A nanobody against a thioredoxin family protein from Peptococcus simiae

A surface that mixes hydrophobic, polar and charged groups asks a binder to cover the oily parts while leaving the others with a partner or with water. The site on this thioredoxin family protein from Peptococcus simiae posed that problem to a nanobody. No binding measurements enter this account; every structure and outcome was computed.

Target sequence: METVAFSEDYLEGTVLLFFAGEDCGLCNGMRMKTERVLADRDLRLMEVDLAAVPQLRGTFGVFSFPTLLLLQDGRELVRTAGFFDFGPLEKTLDALGL

Starting nanobody: QVQLVESGGGLVQAGGSLRLSCTASGRTFSINSMAWFRQAPGKEREFLATVNWNGGSTYYMDSVKGRFTISRDKGKNTVYLQMDSLKPEDTAVYYCTATEIGRGIKTYWGQGTQVTVSS

In silico complex, binder last:
């Protein structure tokens, strides 16, 4: 997945944001699982570069890692953290035709 | 568009305290979070702390955790940084930021306020 530090256009449409931290033992596993589970979906999956834009921890309320957020036009639809629960995420993606 | 004005900087002796304020004006209804950064001469800009605007939850970098406290007053559109147990190494220009979410993400920056900690 692409790692981003954001510009104004990155949240237009439907996007899935992945947040990882340093010293996060679960993050690599959840990153790989997220990529596998969503491989066949028409969905932008991006990792947020919190080293470059650390203020976004406050913006999205991300205080634990890993965290996965589904946004539509900047509005949060689904959140899962730790050991990800993909059930609600996939239901929401199905409903959006994605 | 959001304008940010920091205040409260100055000269303080090591071990002392200072409270920085940052007031947002303009289209402030779209602010999702505010944060503090600092930059010492010759160093990269350093993130210090952030507060989620609606929920009030906070996050601190380890370098300032326990010494610095971020807080907000939504009624005044103001974020604060209480700085205690100040060290000469805290000498820097301190910047306030506000971040809004819309079709994308935009972070606004203040002009900065100087904090000088003498030994």
């Amino acid at each position: 997945m692409e790692t981003v530090a954001f510009s104004e256009d990155y949240l237009e449409g439907t996007v899935l944001l992945f947040f990882a931290g340093e010293d996060c033992g679960l993050c690599n596993g959840m990153r790989m699982k997220t990529e596998r589970v969503l491989a066949d979906r028409d969905l932008r999956l991006m990792e947020v570069d919190l080293a470059a834009v650390p203020q976004l921890r406050g913006t999205f309320g991300v205080f634990s890692f890993p965290t996965l957020l589904l946004l539509q036009d900047g509005r949060e639809l689904v959140r899962t953290a730790g050991f990800f629960d993909f059930g609600p995420l996939e239901k929401t993606l199905d409903a959006l035709g994605l | 568009q959001v304008q940010l004005v920091e205040s409260g900087g100055g000269l303080v002796q090591a071990g002392g305290s200072l409270r920085l304020s940052c007031t947002a004006s303009g289209r402030t209804f779209s602010i999702n979070s505010m944060a503090w950064f600092r930059q010492a001469p010759g160093k990269e800009r350093e993130f210090l702390a952030t507060v989620n605007w609606n929920g009030g939850s906070t996050y601190y970098m380890d370098s300032v955790k326990g010494r610095f406290t971020i807080s907000r007053d939504k009624g005044k559109n103001t974020v604060y940084l209480q700085m205690d147990s100040l060290k000469p190494e805290d000498t820097a220009v301190y910047y306030c930021t506000a971040t809004e979410i819309g079709r994308g993400i935009k972070t606004y920056w203040g002009q900065g306020t100087q904090v000088t900690v003498s030994s």

The site comprised a short target helix, P54 to F60, and neighbouring loops bearing F6, L11, F63 and the acidic E8, D9 and E12. Numbering is sequential along each chain and follows no antibody scheme. All substitutions were in the binder, and the starting design served as the initial running best.

The I105R variant was predicted to bind far worse. In CDR3, I105 had rested against the target's F6, L11, L56 and F60, whereas the arginine variant had no reliable pose. A charged group was probably a poor match for this hydrophobic cluster.

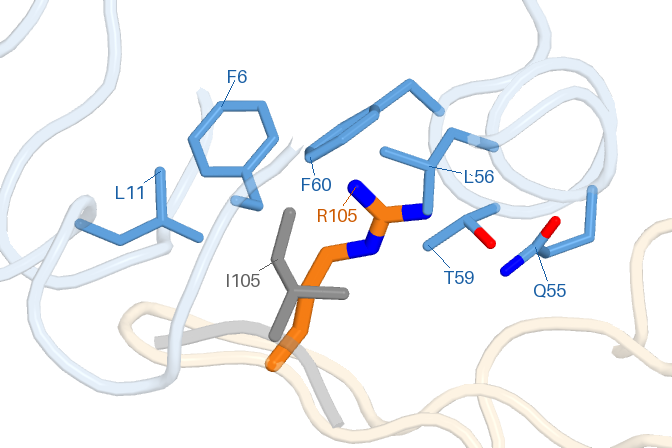
I105R laid onto the earlier pose near target F6, L11, L56 and F60, with the old side chain gray, the new one orange and target residues blue. Only one of the repeated predictions is pictured each time, with dashes for its possible hydrogen bonds; the text counts only contacts that most of the models share.

Together, S33T and G104A made the modelled interaction much weaker. S33 in CDR1 had hydrogen-bonded to the target's T59, and G104 in CDR3 had made a backbone hydrogen bond with target E8. Each substitution added a methyl group, but without a dependable pose neither could be singled out.

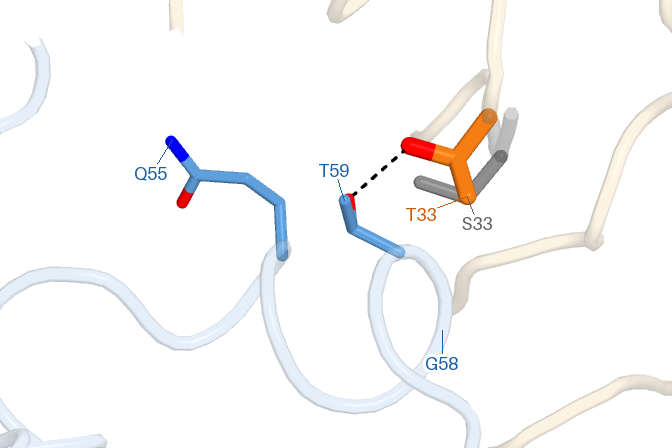
S33T beside target Q55, G58 and T59.

For T50N, the predicted effect was strongly negative. T50 in CDR2 had lain against R57 and G58 of the target helix. The variant could not be placed with confidence, which suggested that a longer, more polar amide fitted poorly so near the helix backbone.

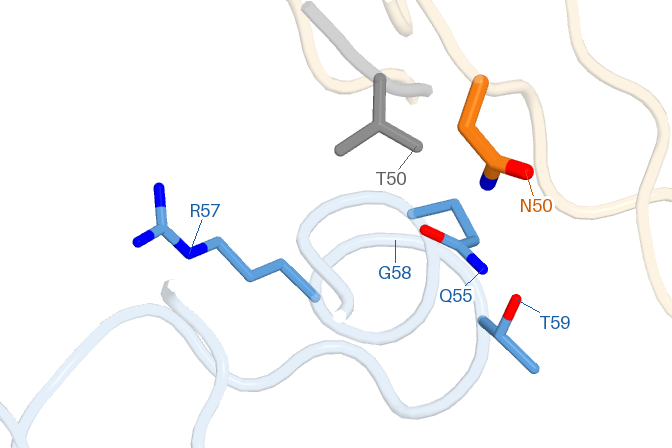
T50N beside target Q55, R57, G58 and T59.

Y59R lowered predicted affinity sharply. The CDR2 tyrosine had contacted the target's R57 and F63 and hydrogen-bonded to R57. No trustworthy pose emerged, but arginine would have removed the aromatic ring and brought a positive charge near another.

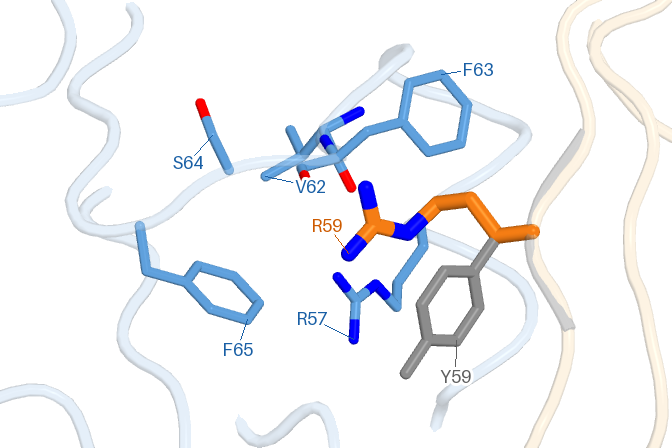
Y59R laid onto the earlier pose near target R57 and F63.

With S33I, T58K and T99H, the modelled interaction became far weaker. The binder's S33 and T99 had both met the target's T59, while its T58 only grazed target F63. Two bulkier residues may have crowded the helix, although the uncertain pose and combined changes left the cause open.

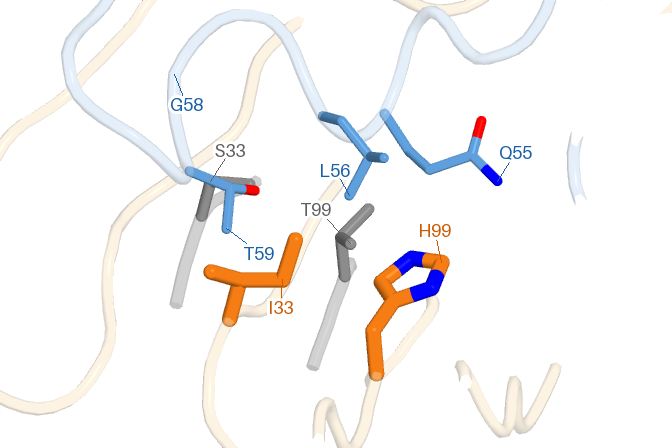
S33I and T99H around target Q55, G58 and T59.

I101L was predicted to bind better and became the running best. The CDR3 leucine kept isoleucine's contacts with target T59, F60 and G74 and also reached L11. Moving the branch outward apparently suited this largely hydrophobic patch. Elsewhere, the binder's F47, N52 and M61 gained contacts with the helix, while S33, F37 and T50 lost some.

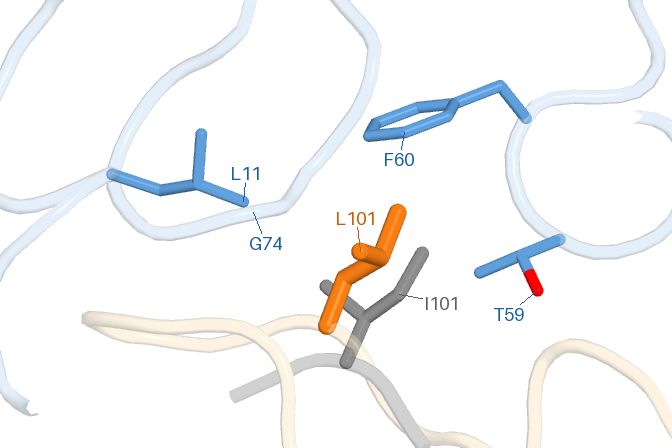
I101L among target L11, T59, F60 and G74.

The pair W53F and S57E raised predicted affinity and was carried forward. In CDR2, position 53 made no consistent target contact with either ring, and E57 lay against target F63 as serine had. The contacts did not explain the gain.

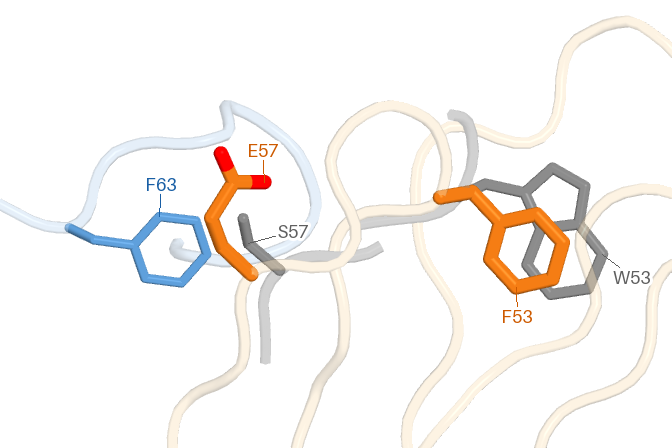
S57E and W53F, with target F63.

Combining S33G, T99D and G104D strengthened the modelled interaction, giving a new running best. G33 gave up serine's hydrogen bond to the target's T59, while D99 in CDR3 formed one, so the role seemed to pass between them. D104 lacked glycine's backbone bond to target E8 and sat against target D9 despite their like charges. The binder's N52 also reached target G61. No single substitution could be credited.

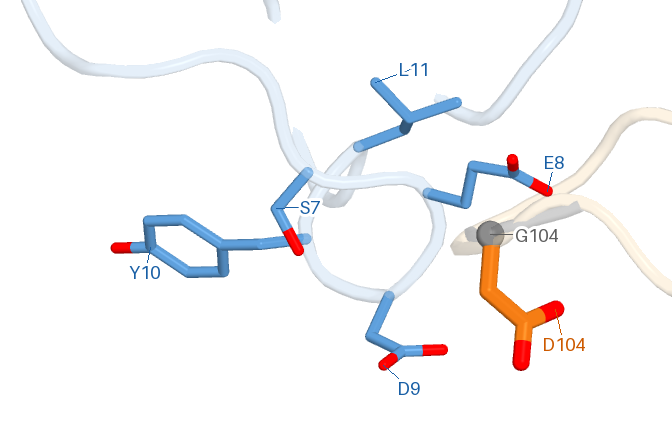
G104D beside target E8, D9, Y10 and L11.

Predicted affinity was much lower with D99E, L101Y and D104Y. E99 preserved the hydrogen bond to target T59, Y101 added contacts with target L11 and L71, and Y104 moved from target D9 to Y10. Extra contacts and the removal of a like-charge pairing therefore did not ensure a gain; the larger side chains may have fitted with strain.

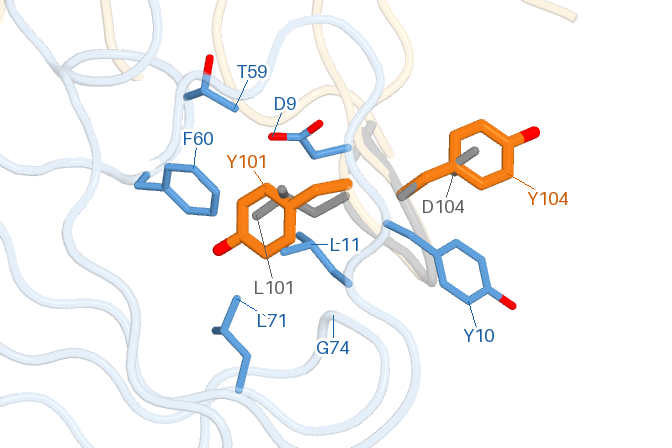
L101Y and D104Y near target D9, Y10, L11, F60 and L71.

E57I with Y59F had a negative predicted effect. I57 still touched target F63, and F59 still touched target R57 and F63. The binder had shed a carboxylate and a hydroxyl, but the unchanged contacts offered no explanation.

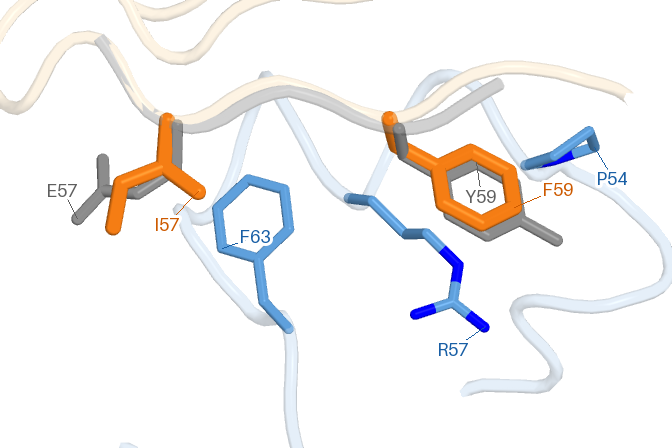
Y59F and E57I near target P54, R57 and F63.

The variant carrying D99P and L101K was predicted to bind much worse. Proline could not reproduce D99's hydrogen bond to the target's T59, and lysine introduced charge where leucine had covered target F60. Either might have been costly, and no convincing pose was available to separate them.

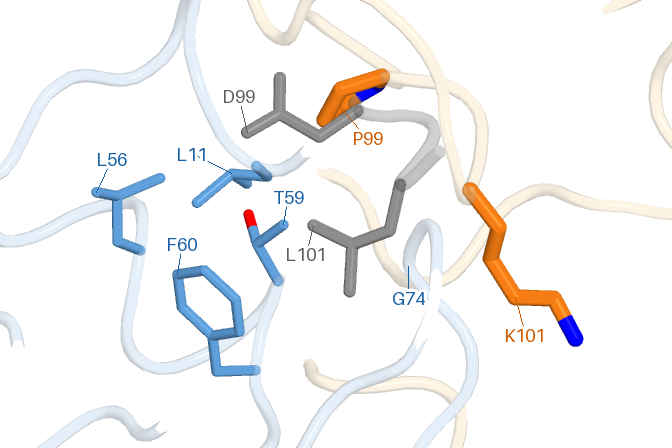
L101K and D99P laid onto the earlier pose near target L11, T59, F60 and G74.

R103A left predicted affinity essentially unchanged and was not retained. Alanine lost the CDR3 arginine's salt bridge to target E12 and its contact with D73, but kept the backbone hydrogen bonds to L11 and E12. The binder's Y59 also gained a contact with target P54. The main chain at 103 thus appeared to matter more than the charge.

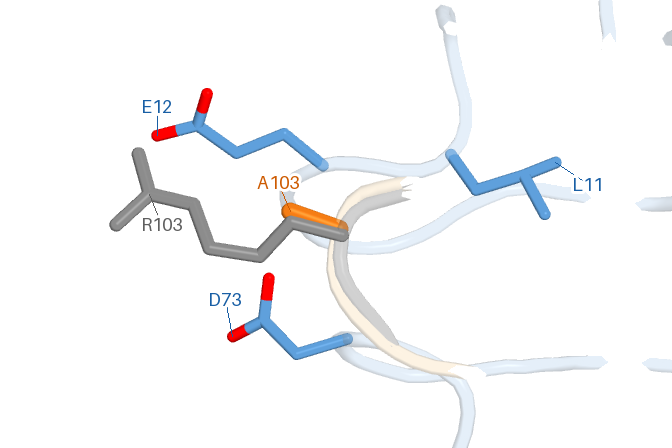
R103A beside target L11, E12 and D73.

T58I and L101F together weakened the modelled interaction greatly. Binder position 58 remained at the fringe of target F63. F101 contacted target F60 and G74 but lost leucine's contact with T59. A rigid ring may have seated badly, although its effect was not isolated.

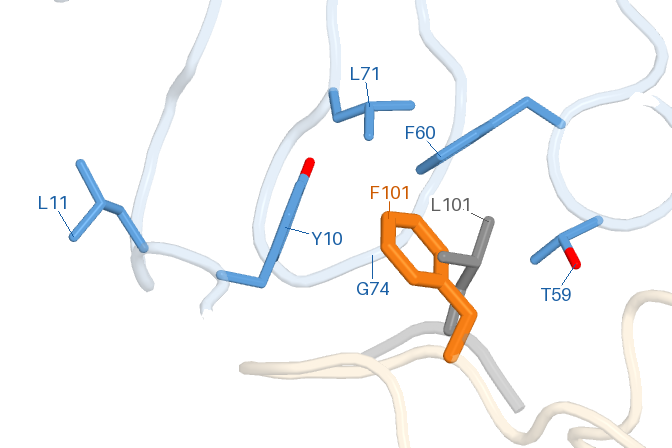
L101F near target L11, T59, F60 and G74.

On its own, Y59F was predicted to bind worse. The nanobody adopted a different pose, with F59 against target G29, M32, K33 and R36 instead of R57 and F63. This hinted that the hydroxyl favored the original placement, but Y59 had no hydrogen bond to the target in the running best, and the shift made a local explanation doubtful.

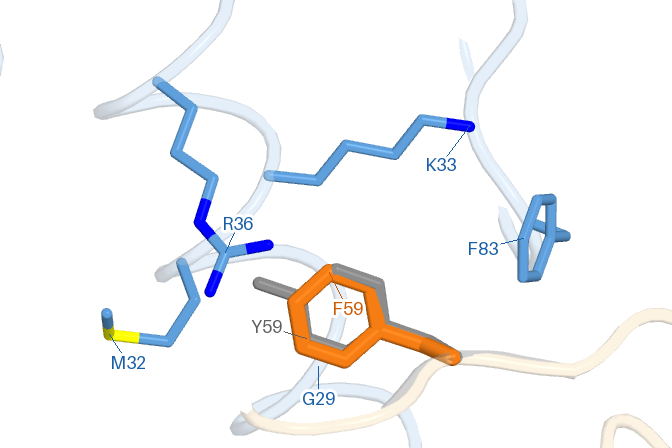
Y59F near target G29, M32, K33 and R36, with the earlier binder laid onto the new pose.

The predicted effect of T50G, Y59F and D104T was large and negative. G50 lost threonine's contacts with the helix, including a hydrogen bond to the backbone of target Q55. F59 traded target F63 for P54, T104 stayed against target D9, and the binder's N32 lost touch with target T59. A looser hold on the helix plausibly contributed.

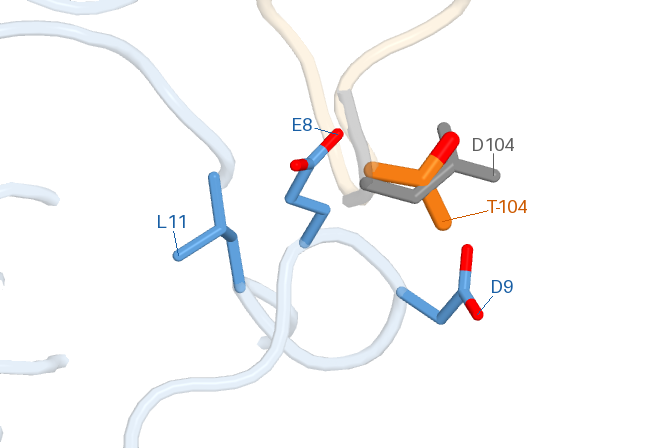
D104T beside target E8, D9 and L11.

E57I with I105L gave lower predicted affinity. I57 stayed against target F63. L105 kept the backbone hydrogen bond that I105 now made with target E8, but lost its contacts with L11, L56 and F60. Hydrogen bonds from binder T50 to target Q55 and from binder R103 to target L11 also disappeared. Shape seemed to matter at 105 as well as hydrophobicity, though E57I may have shared the cost.

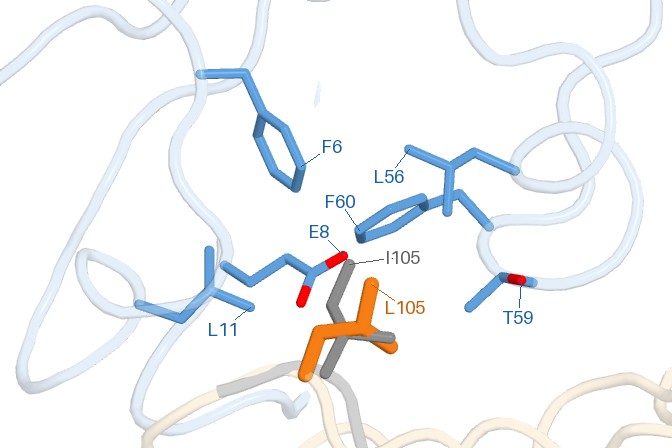
I105L near target E8, L11, L56 and F60.

The best design overall carried S33G, W53F, S57E, T99D, I101L and G104D. It was predicted to bind far better than the start, with a confidently modelled interface.

Final nanobody: QVQLVESGGGLVQAGGSLRLSCTASGRTFSINGMAWFRQAPGKEREFLATVNFNGGETYYMDSVKGRFTISRDKGKNTVYLQMDSLKPEDTAVYYCTADELGRDIKTYWGQGTQVTVSS

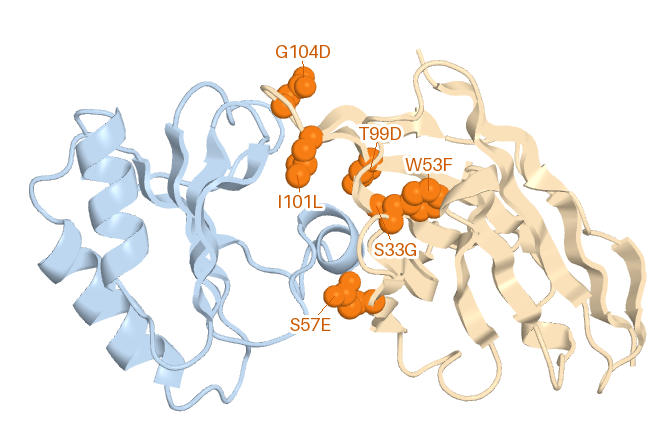
The final complex, with the target pale blue, the binder pale orange and the side chains that differ from the start as orange spheres.

For this target, the predictions favored aliphatic side chains of the right shape on the hydrophobic patch: isoleucine at binder position 105, against target L11, L56 and F60, and leucine at 101, against T59, F60 and G74. Along the helix, they favored threonine at 50, tyrosine at 59 against target R57 and F63, and, as a combination, glycine at 33 with aspartate at 99 bonding to target T59. CDR3 backbone hydrogen bonds to target E8, L11, E12 and G74 completed the interface, while the salt bridge from 103 appeared dispensable. F53, E57 and D104 arrived in favorable combinations, but their individual value remained unknown.

The predictions argued against arginine at 105 or 59, removing the hydroxyl at 59, and asparagine at 50. More tentatively, because these came with other substitutions, they disfavored leucine at 105, rings or charge at 101, and added bulk at 33.